The starting design was a 64-residue minibinder of three helices, set against an antibiotic biosynthesis monooxygenase from Hyphomonadaceae. All structures and binding outcomes described here were predicted by computation, and none was measured.

Target sequence: MIGVTAKLEIQDGKQEEFEAIAKELVAKVNANEEGCLMYQLFKTQNSKTSYVFMEQYNSIDAIITHGKTEYFQAAQQKLGGCLAGAPVIEMHDLIG

Starting binder sequence: SKEIKKKYLNDYKFLFEIFKGLGIKFIKEAEPKIEELIKEAENTDDDEVLEELLKVAIKAGNMF

The binder's first helix lay along a helical stretch of the target. Binder K7 and D11 formed salt bridges with target D61 and K68, respectively, while binder Y8, F14, L15, I18 and L22 lined the surface from target I60 to Q77. From the other helices, binder F26 met the target loop around A86, and binder L54 and K59 touched target I60 and I89. The binder's tail, N62 to F64, reached toward the target's strands. All mutations below were made in the binder.

## Candidate 1

D11F+F19Y lowered the predicted affinity relative to the starting design, and no reliable binding pose emerged. Phenylalanine could not keep the salt bridge from binder D11 to target K68, a plausible cause, although the new hydroxyl at binder position 19 may also have contributed.

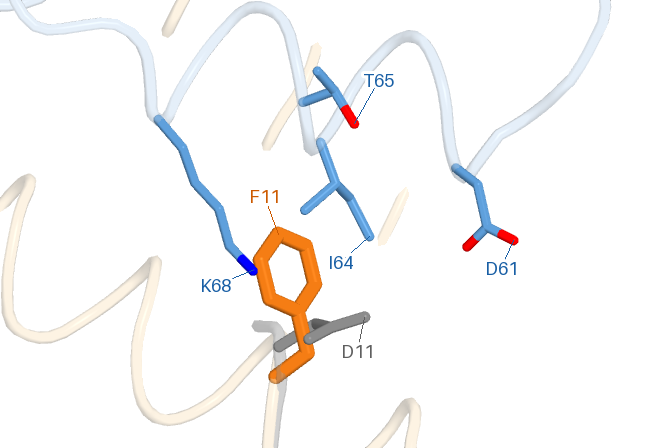
D11F overlaid on the earlier pose, with the old side chain gray, the new one orange, and target D61, I64, T65 and K68 blue. Here and below, any dashes link polar atoms that lie close in one sampled model; the text goes by what most predictions agree on, which may be fewer bonds.

## Candidate 2

In the prediction, L15T+F64Y appeared to compromise binding, leaving the binder's placement uncertain. Binder L15 had rested on target G67, and binder F64 against target L8, F53 and L79. Both mutations brought a hydroxyl to largely nonpolar contacts, so either could have been responsible.

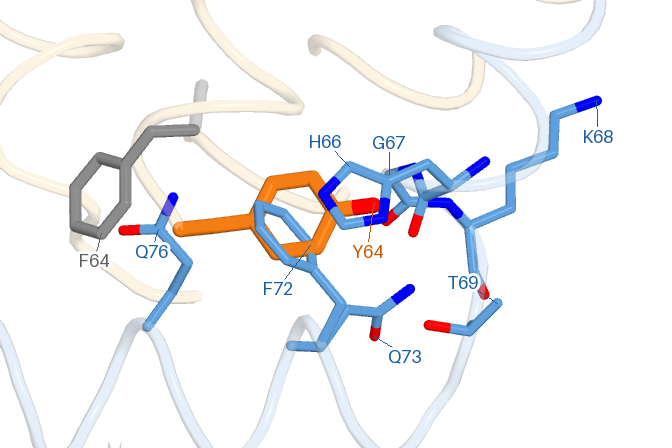
F64Y overlaid on the earlier pose, with target H66, G67, F72 and Q76.

## Candidate 3

Modelled binding worsened with L15Y+E51D, and no dependable pose was found. Binder E51 had made no lasting contact with the target, so suspicion fell on the tyrosine, perhaps too bulky for the leucine's place against target G67.

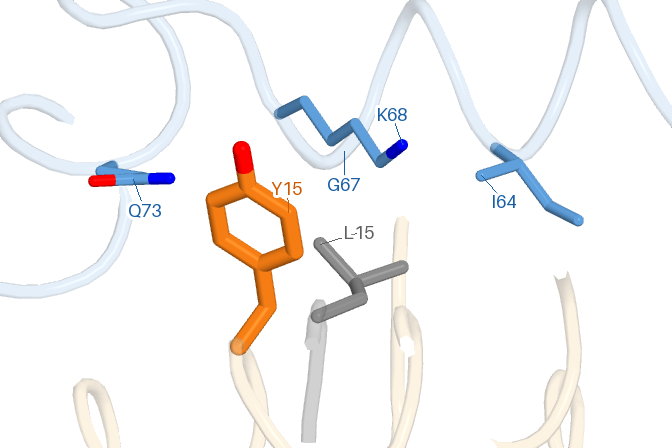
L15Y with target I64, G67, K68 and Q73.

## Candidate 4

The F14E variant had a higher predicted affinity than the start and became the best design so far. The phenylalanine, in the first helix, had leaned against target K68. Glutamate kept that contact and added a salt bridge. The charge pairing apparently outweighed the loss of a backbone hydrogen bond from binder L22 to target Q77 and of contact between binder F64 and target L8.

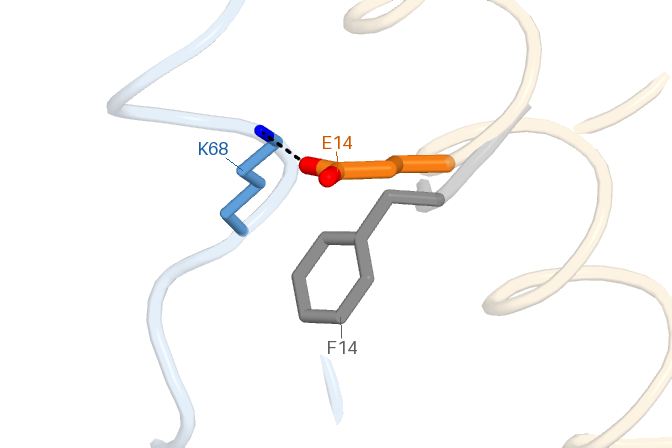
F14E with target K68.

## Candidate 5

According to the model, L15F appeared to weaken binding relative to the F14E design. The ring kept the leucine's contacts with target G67 and K68 but exchanged target I64 for F72. Although other contacts formed, binder E14 no longer nestled against target K68, suggesting that the extra bulk disturbed the seating of the first helix.

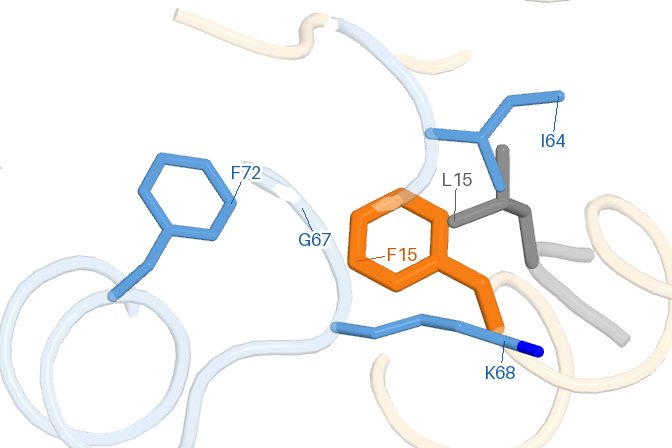
L15F with target I64, G67, K68 and F72.

## Candidate 6

Predicted binding worsened sharply with F64R, and the pose became unreliable. In the best design so far, the terminal phenylalanine sat among target L25, F53, F72, Q76 and L79, with backbone hydrogen bonds to target Y39 and H66. This mostly hydrophobic pocket probably offered too little compensation for burying a charge.

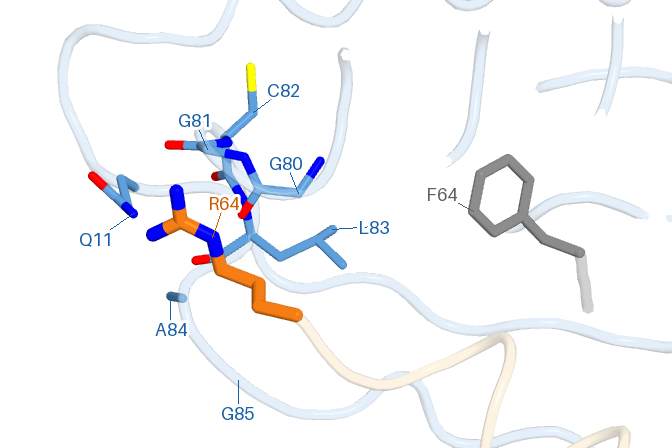
F64R overlaid on the earlier pose, with target Q11 and G80 through G85.

## Candidate 7

I58F+F64Y gave a lower computed affinity than the F14E design and no trustworthy pose. Binder I58, in the third helix, had lain against target strand residues I89 and M91. A ring may have crowded that surface, or the tyrosine hydroxyl may have suited the tail's pocket poorly.

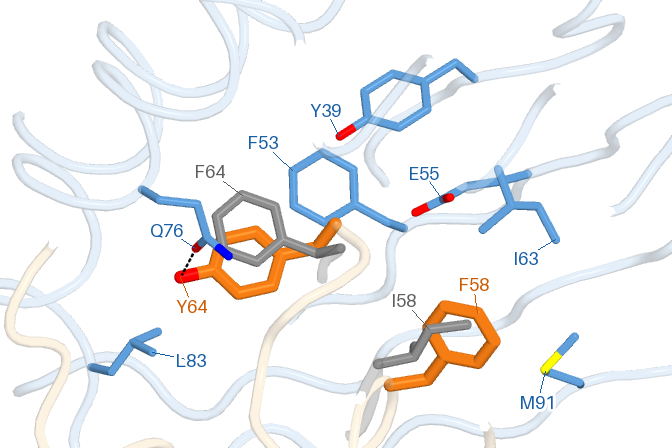
I58F+F64Y with target Y39, F53, E55, I63 and M91.

## Candidate 8

In the calculation, L22M appeared to impair binding. Methionine retained the leucine's contacts with target Q73 and Q77 and also reached target Q76. However, binder Y8 and L15 both lost touch with target I64 as the third helix gained contacts, so the longer side chain may have tilted the binder unfavorably.

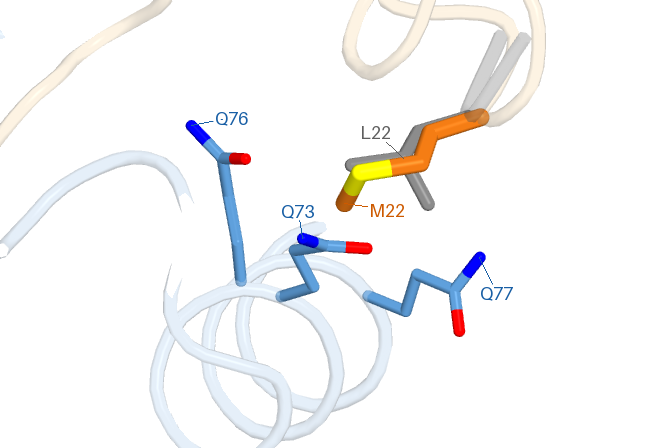
L22M with target Q73, Q76 and Q77.

## Candidate 9

Modelled binding deteriorated greatly with Y8E+I58L, and the binder could not be placed with confidence. Binder Y8 had covered target I60, D61 and I64, so glutamate would have put a negative charge beside an aspartate while removing aromatic packing. That was a likely penalty, but it could not be separated from the change of shape at binder position 58.

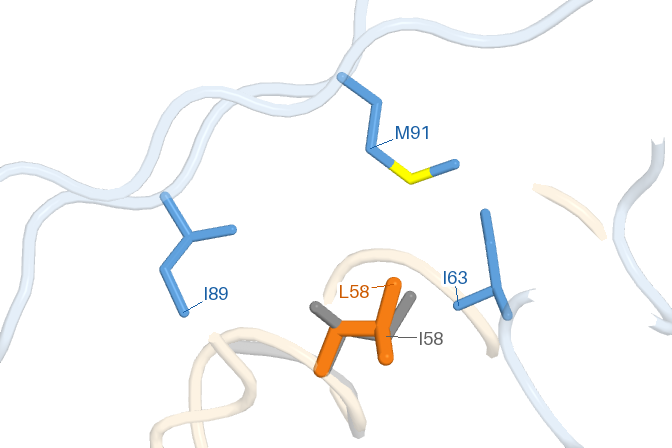
I58L with target I63, I89 and M91.

## Candidate 10

The predicted affinity of N62E was far below that of the best design so far. Binder N62 had touched target P87 and made a backbone hydrogen bond to target Q76. A longer, charged side chain may have unsettled the tail, though there was no reliable pose to confirm it.

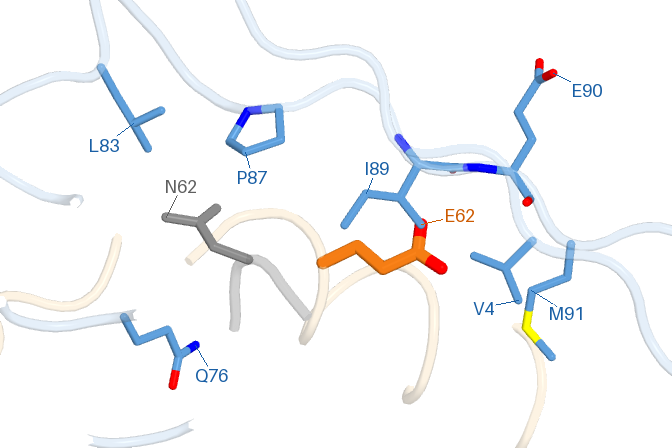
N62E overlaid on the earlier pose, with target Q76, L83, P87 and I89.

## Candidate 11

By the model's account, N62G+F64Q appeared to compromise binding severely, with no convincing pose. Glycine would have loosened the tail and removed a side chain next to target P87, while glutamine would have left the hydrophobic pocket without its ring. Either could have explained the loss.

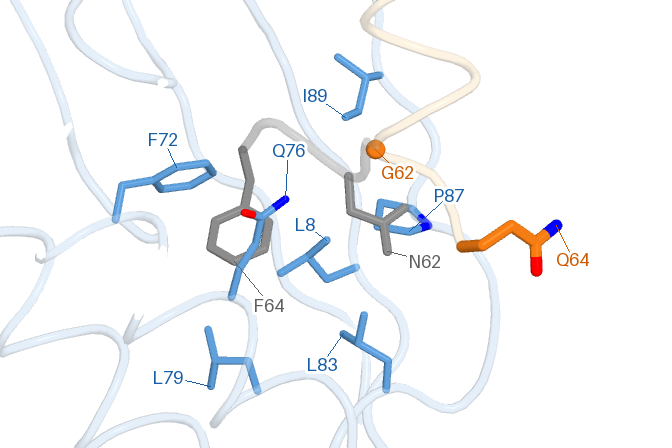
N62G+F64Q overlaid on the earlier pose, with target L8, F72, Q76, L79 and P87.

## Candidate 12

Computed binding fell steeply with D11T, and the pose was left in doubt. Binder D11 had sat against target I64, close to the like charge of target D61 but paired with target K68. Threonine removed repulsion and attraction together, and the result suggested that the salt bridge mattered more.

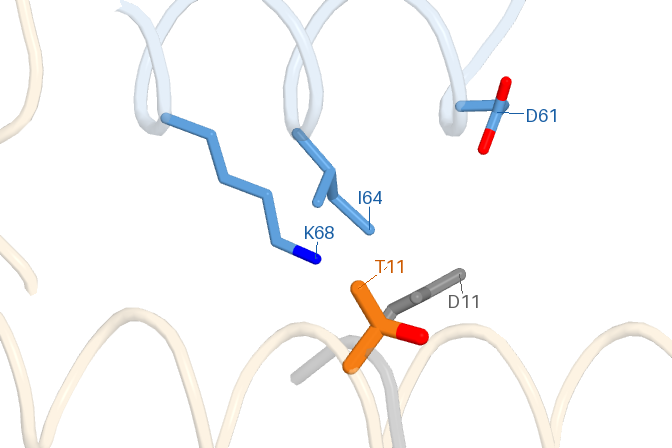
D11T with target D61, I64 and K68.

## Candidate 13

A57L raised the predicted affinity far above that of the F14E design and was carried forward with that mutation. Neither alanine nor leucine at this third-helix position made persistent contact with the target, and the tail actually lost interactions with target Q76 and G67. The contacts therefore did not explain the gain. Better packing within the binder was one possibility.

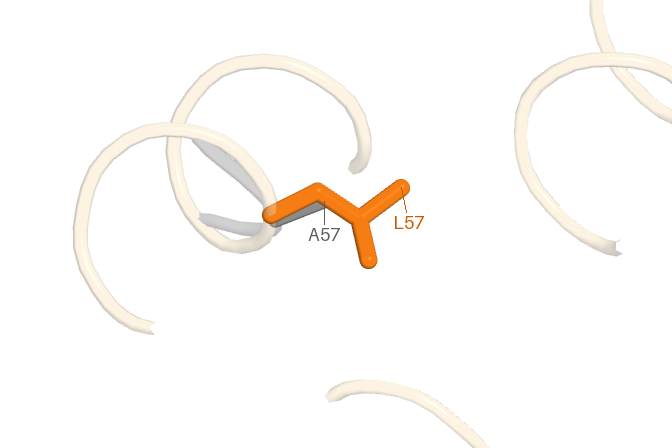
A57L, with no target residue near enough to be drawn.

## Candidate 14

In the prediction, F26Y+K55R appeared to boost binding, and both mutations joined the best design so far. Tyrosine preserved the ring's contact with target A86 and added a hydrogen bond to that residue's backbone. Arginine, like the lysine before it, only grazed target M91. The hydrogen bond was a plausible contributor, but neither mutation was tested alone.

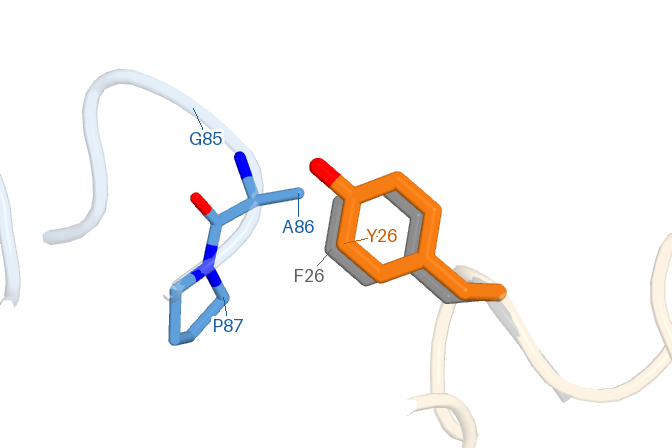
F26Y with target G85, A86 and P87.

## Candidate 15

Predicted binding worsened with I18L+Y26L. Binder L18 kept contact with target Q73 and added target K68, but binder L26 lost the hydrogen bond to target A86 and scarcely reached it. The hydrogen bond from binder Y8 to target D61 also disappeared. These losses may have outweighed the new packing.

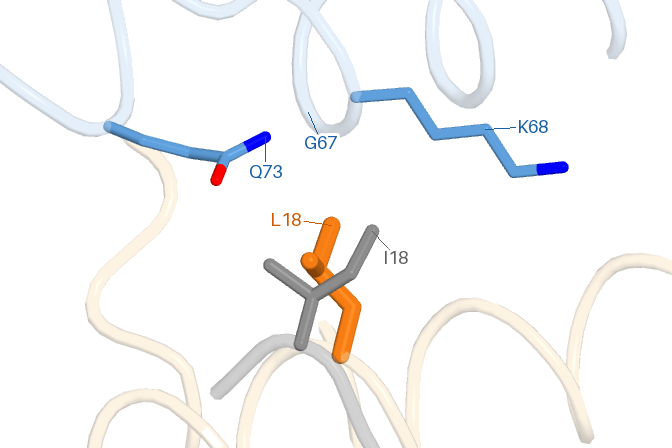
I18L with target G67, K68 and Q73.

## Candidate 16

Y8W+Y26E had a higher computed affinity than the best design so far and replaced it. Tryptophan kept the tyrosine's contact with target I60 and hydrogen bond to target D61, though not its contact with target I64. Binder E26 touched target A86 without the former hydrogen bond. Meanwhile, binder R55 settled against target M91, and binder I58 shifted from target I89 to I63. This repacking may have helped, but the contacts did not single out either mutation.

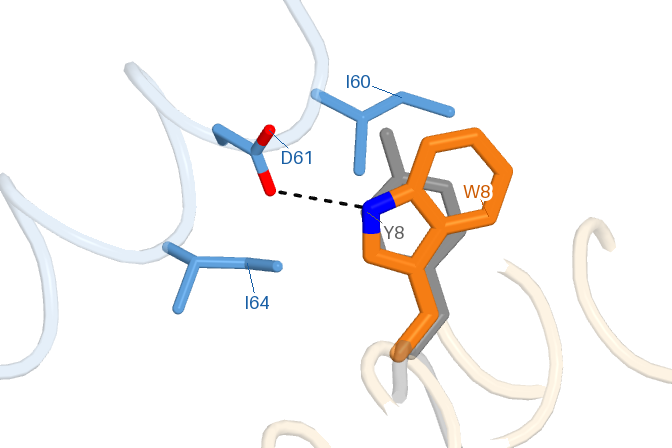
Y8W with target I60, D61 and I64.

## Candidate 17

As modelled, F19L+L22A appeared to weaken binding greatly. Binder L22 had rested on target Q73 and Q77, whereas alanine merely brushed the latter. Binder F19 had only skimmed the target, and leucine there made no lasting contact. Shrinking both side chains probably removed support at the interface and perhaps within the binder.

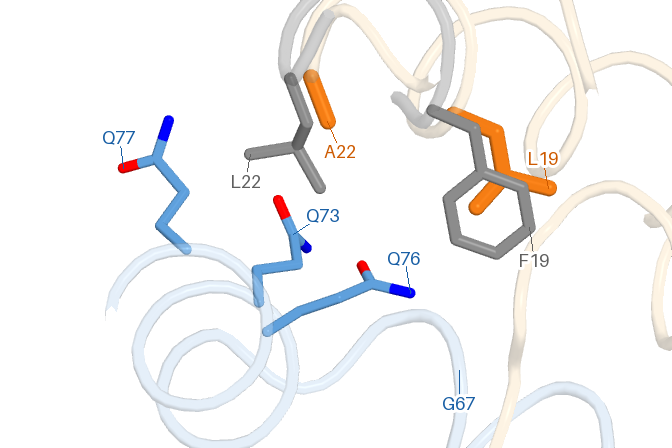
F19L+L22A with target G67, Q73, Q76 and Q77.

## Candidate 18

Expected binding was much worse with L22A+F64R, and no credible pose remained. The pair shortened the side chain facing target Q73 and Q77 and again offered a charge to the hydrophobic pocket. F64R alone had been very damaging in an earlier design and may have sufficed here.

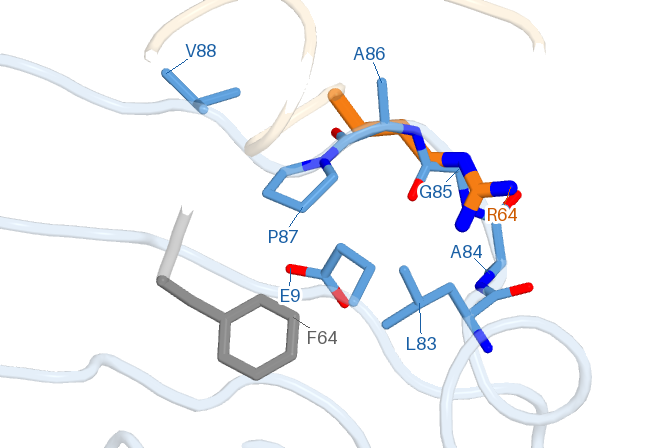
F64R overlaid on the earlier pose, with target E9 and L83 through V88.

## The best design and what the target favored

Candidate 16 was the best overall, with predicted binding far better than that of the start and a confidently modelled interface. It carried Y8W+F14E+F26E+K55R+A57L.

Final binder sequence: SKEIKKKWLNDYKELFEIFKGLGIKEIKEAEPKIEELIKEAENTDDDEVLEELLRVLIKAGNMF

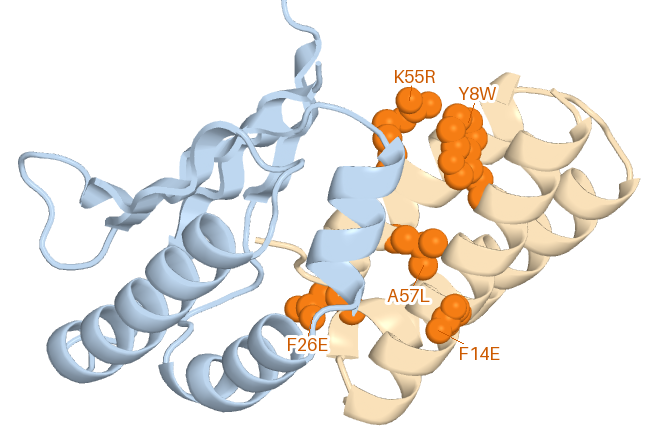
The final complex, with the target pale blue, the binder pale orange, and side chains that differ from the start as orange spheres.

The predictions favored a first helix with complementary charges: binder D11 and E14 paired with target K68, and binder K7 with target D61. Alongside these, they favored an aromatic hydrogen-bond donor at binder position 8, beside target I60 and D61, and leucines at binder positions 15 and 22. In the tail, they favored keeping N62 against target P87 and phenylalanine at position 64, in the pocket lined by target L25, F53, F72 and L79.

On the third helix, the best predictions retained binder I58 against target I63 and M91 and placed leucine at position 57, away from direct contact. Binder position 26 seemed more permissive, since tyrosine and glutamate each appeared in an improved pair.

The predictions argued against arginine at binder position 64, glutamate at 62, loss of the acid at 11, a ring at 15 and methionine at 22. Tyrosine or glutamine at 64, glutamate at 8 and alanine at 22 were also disfavored, although that evidence came only from paired mutations.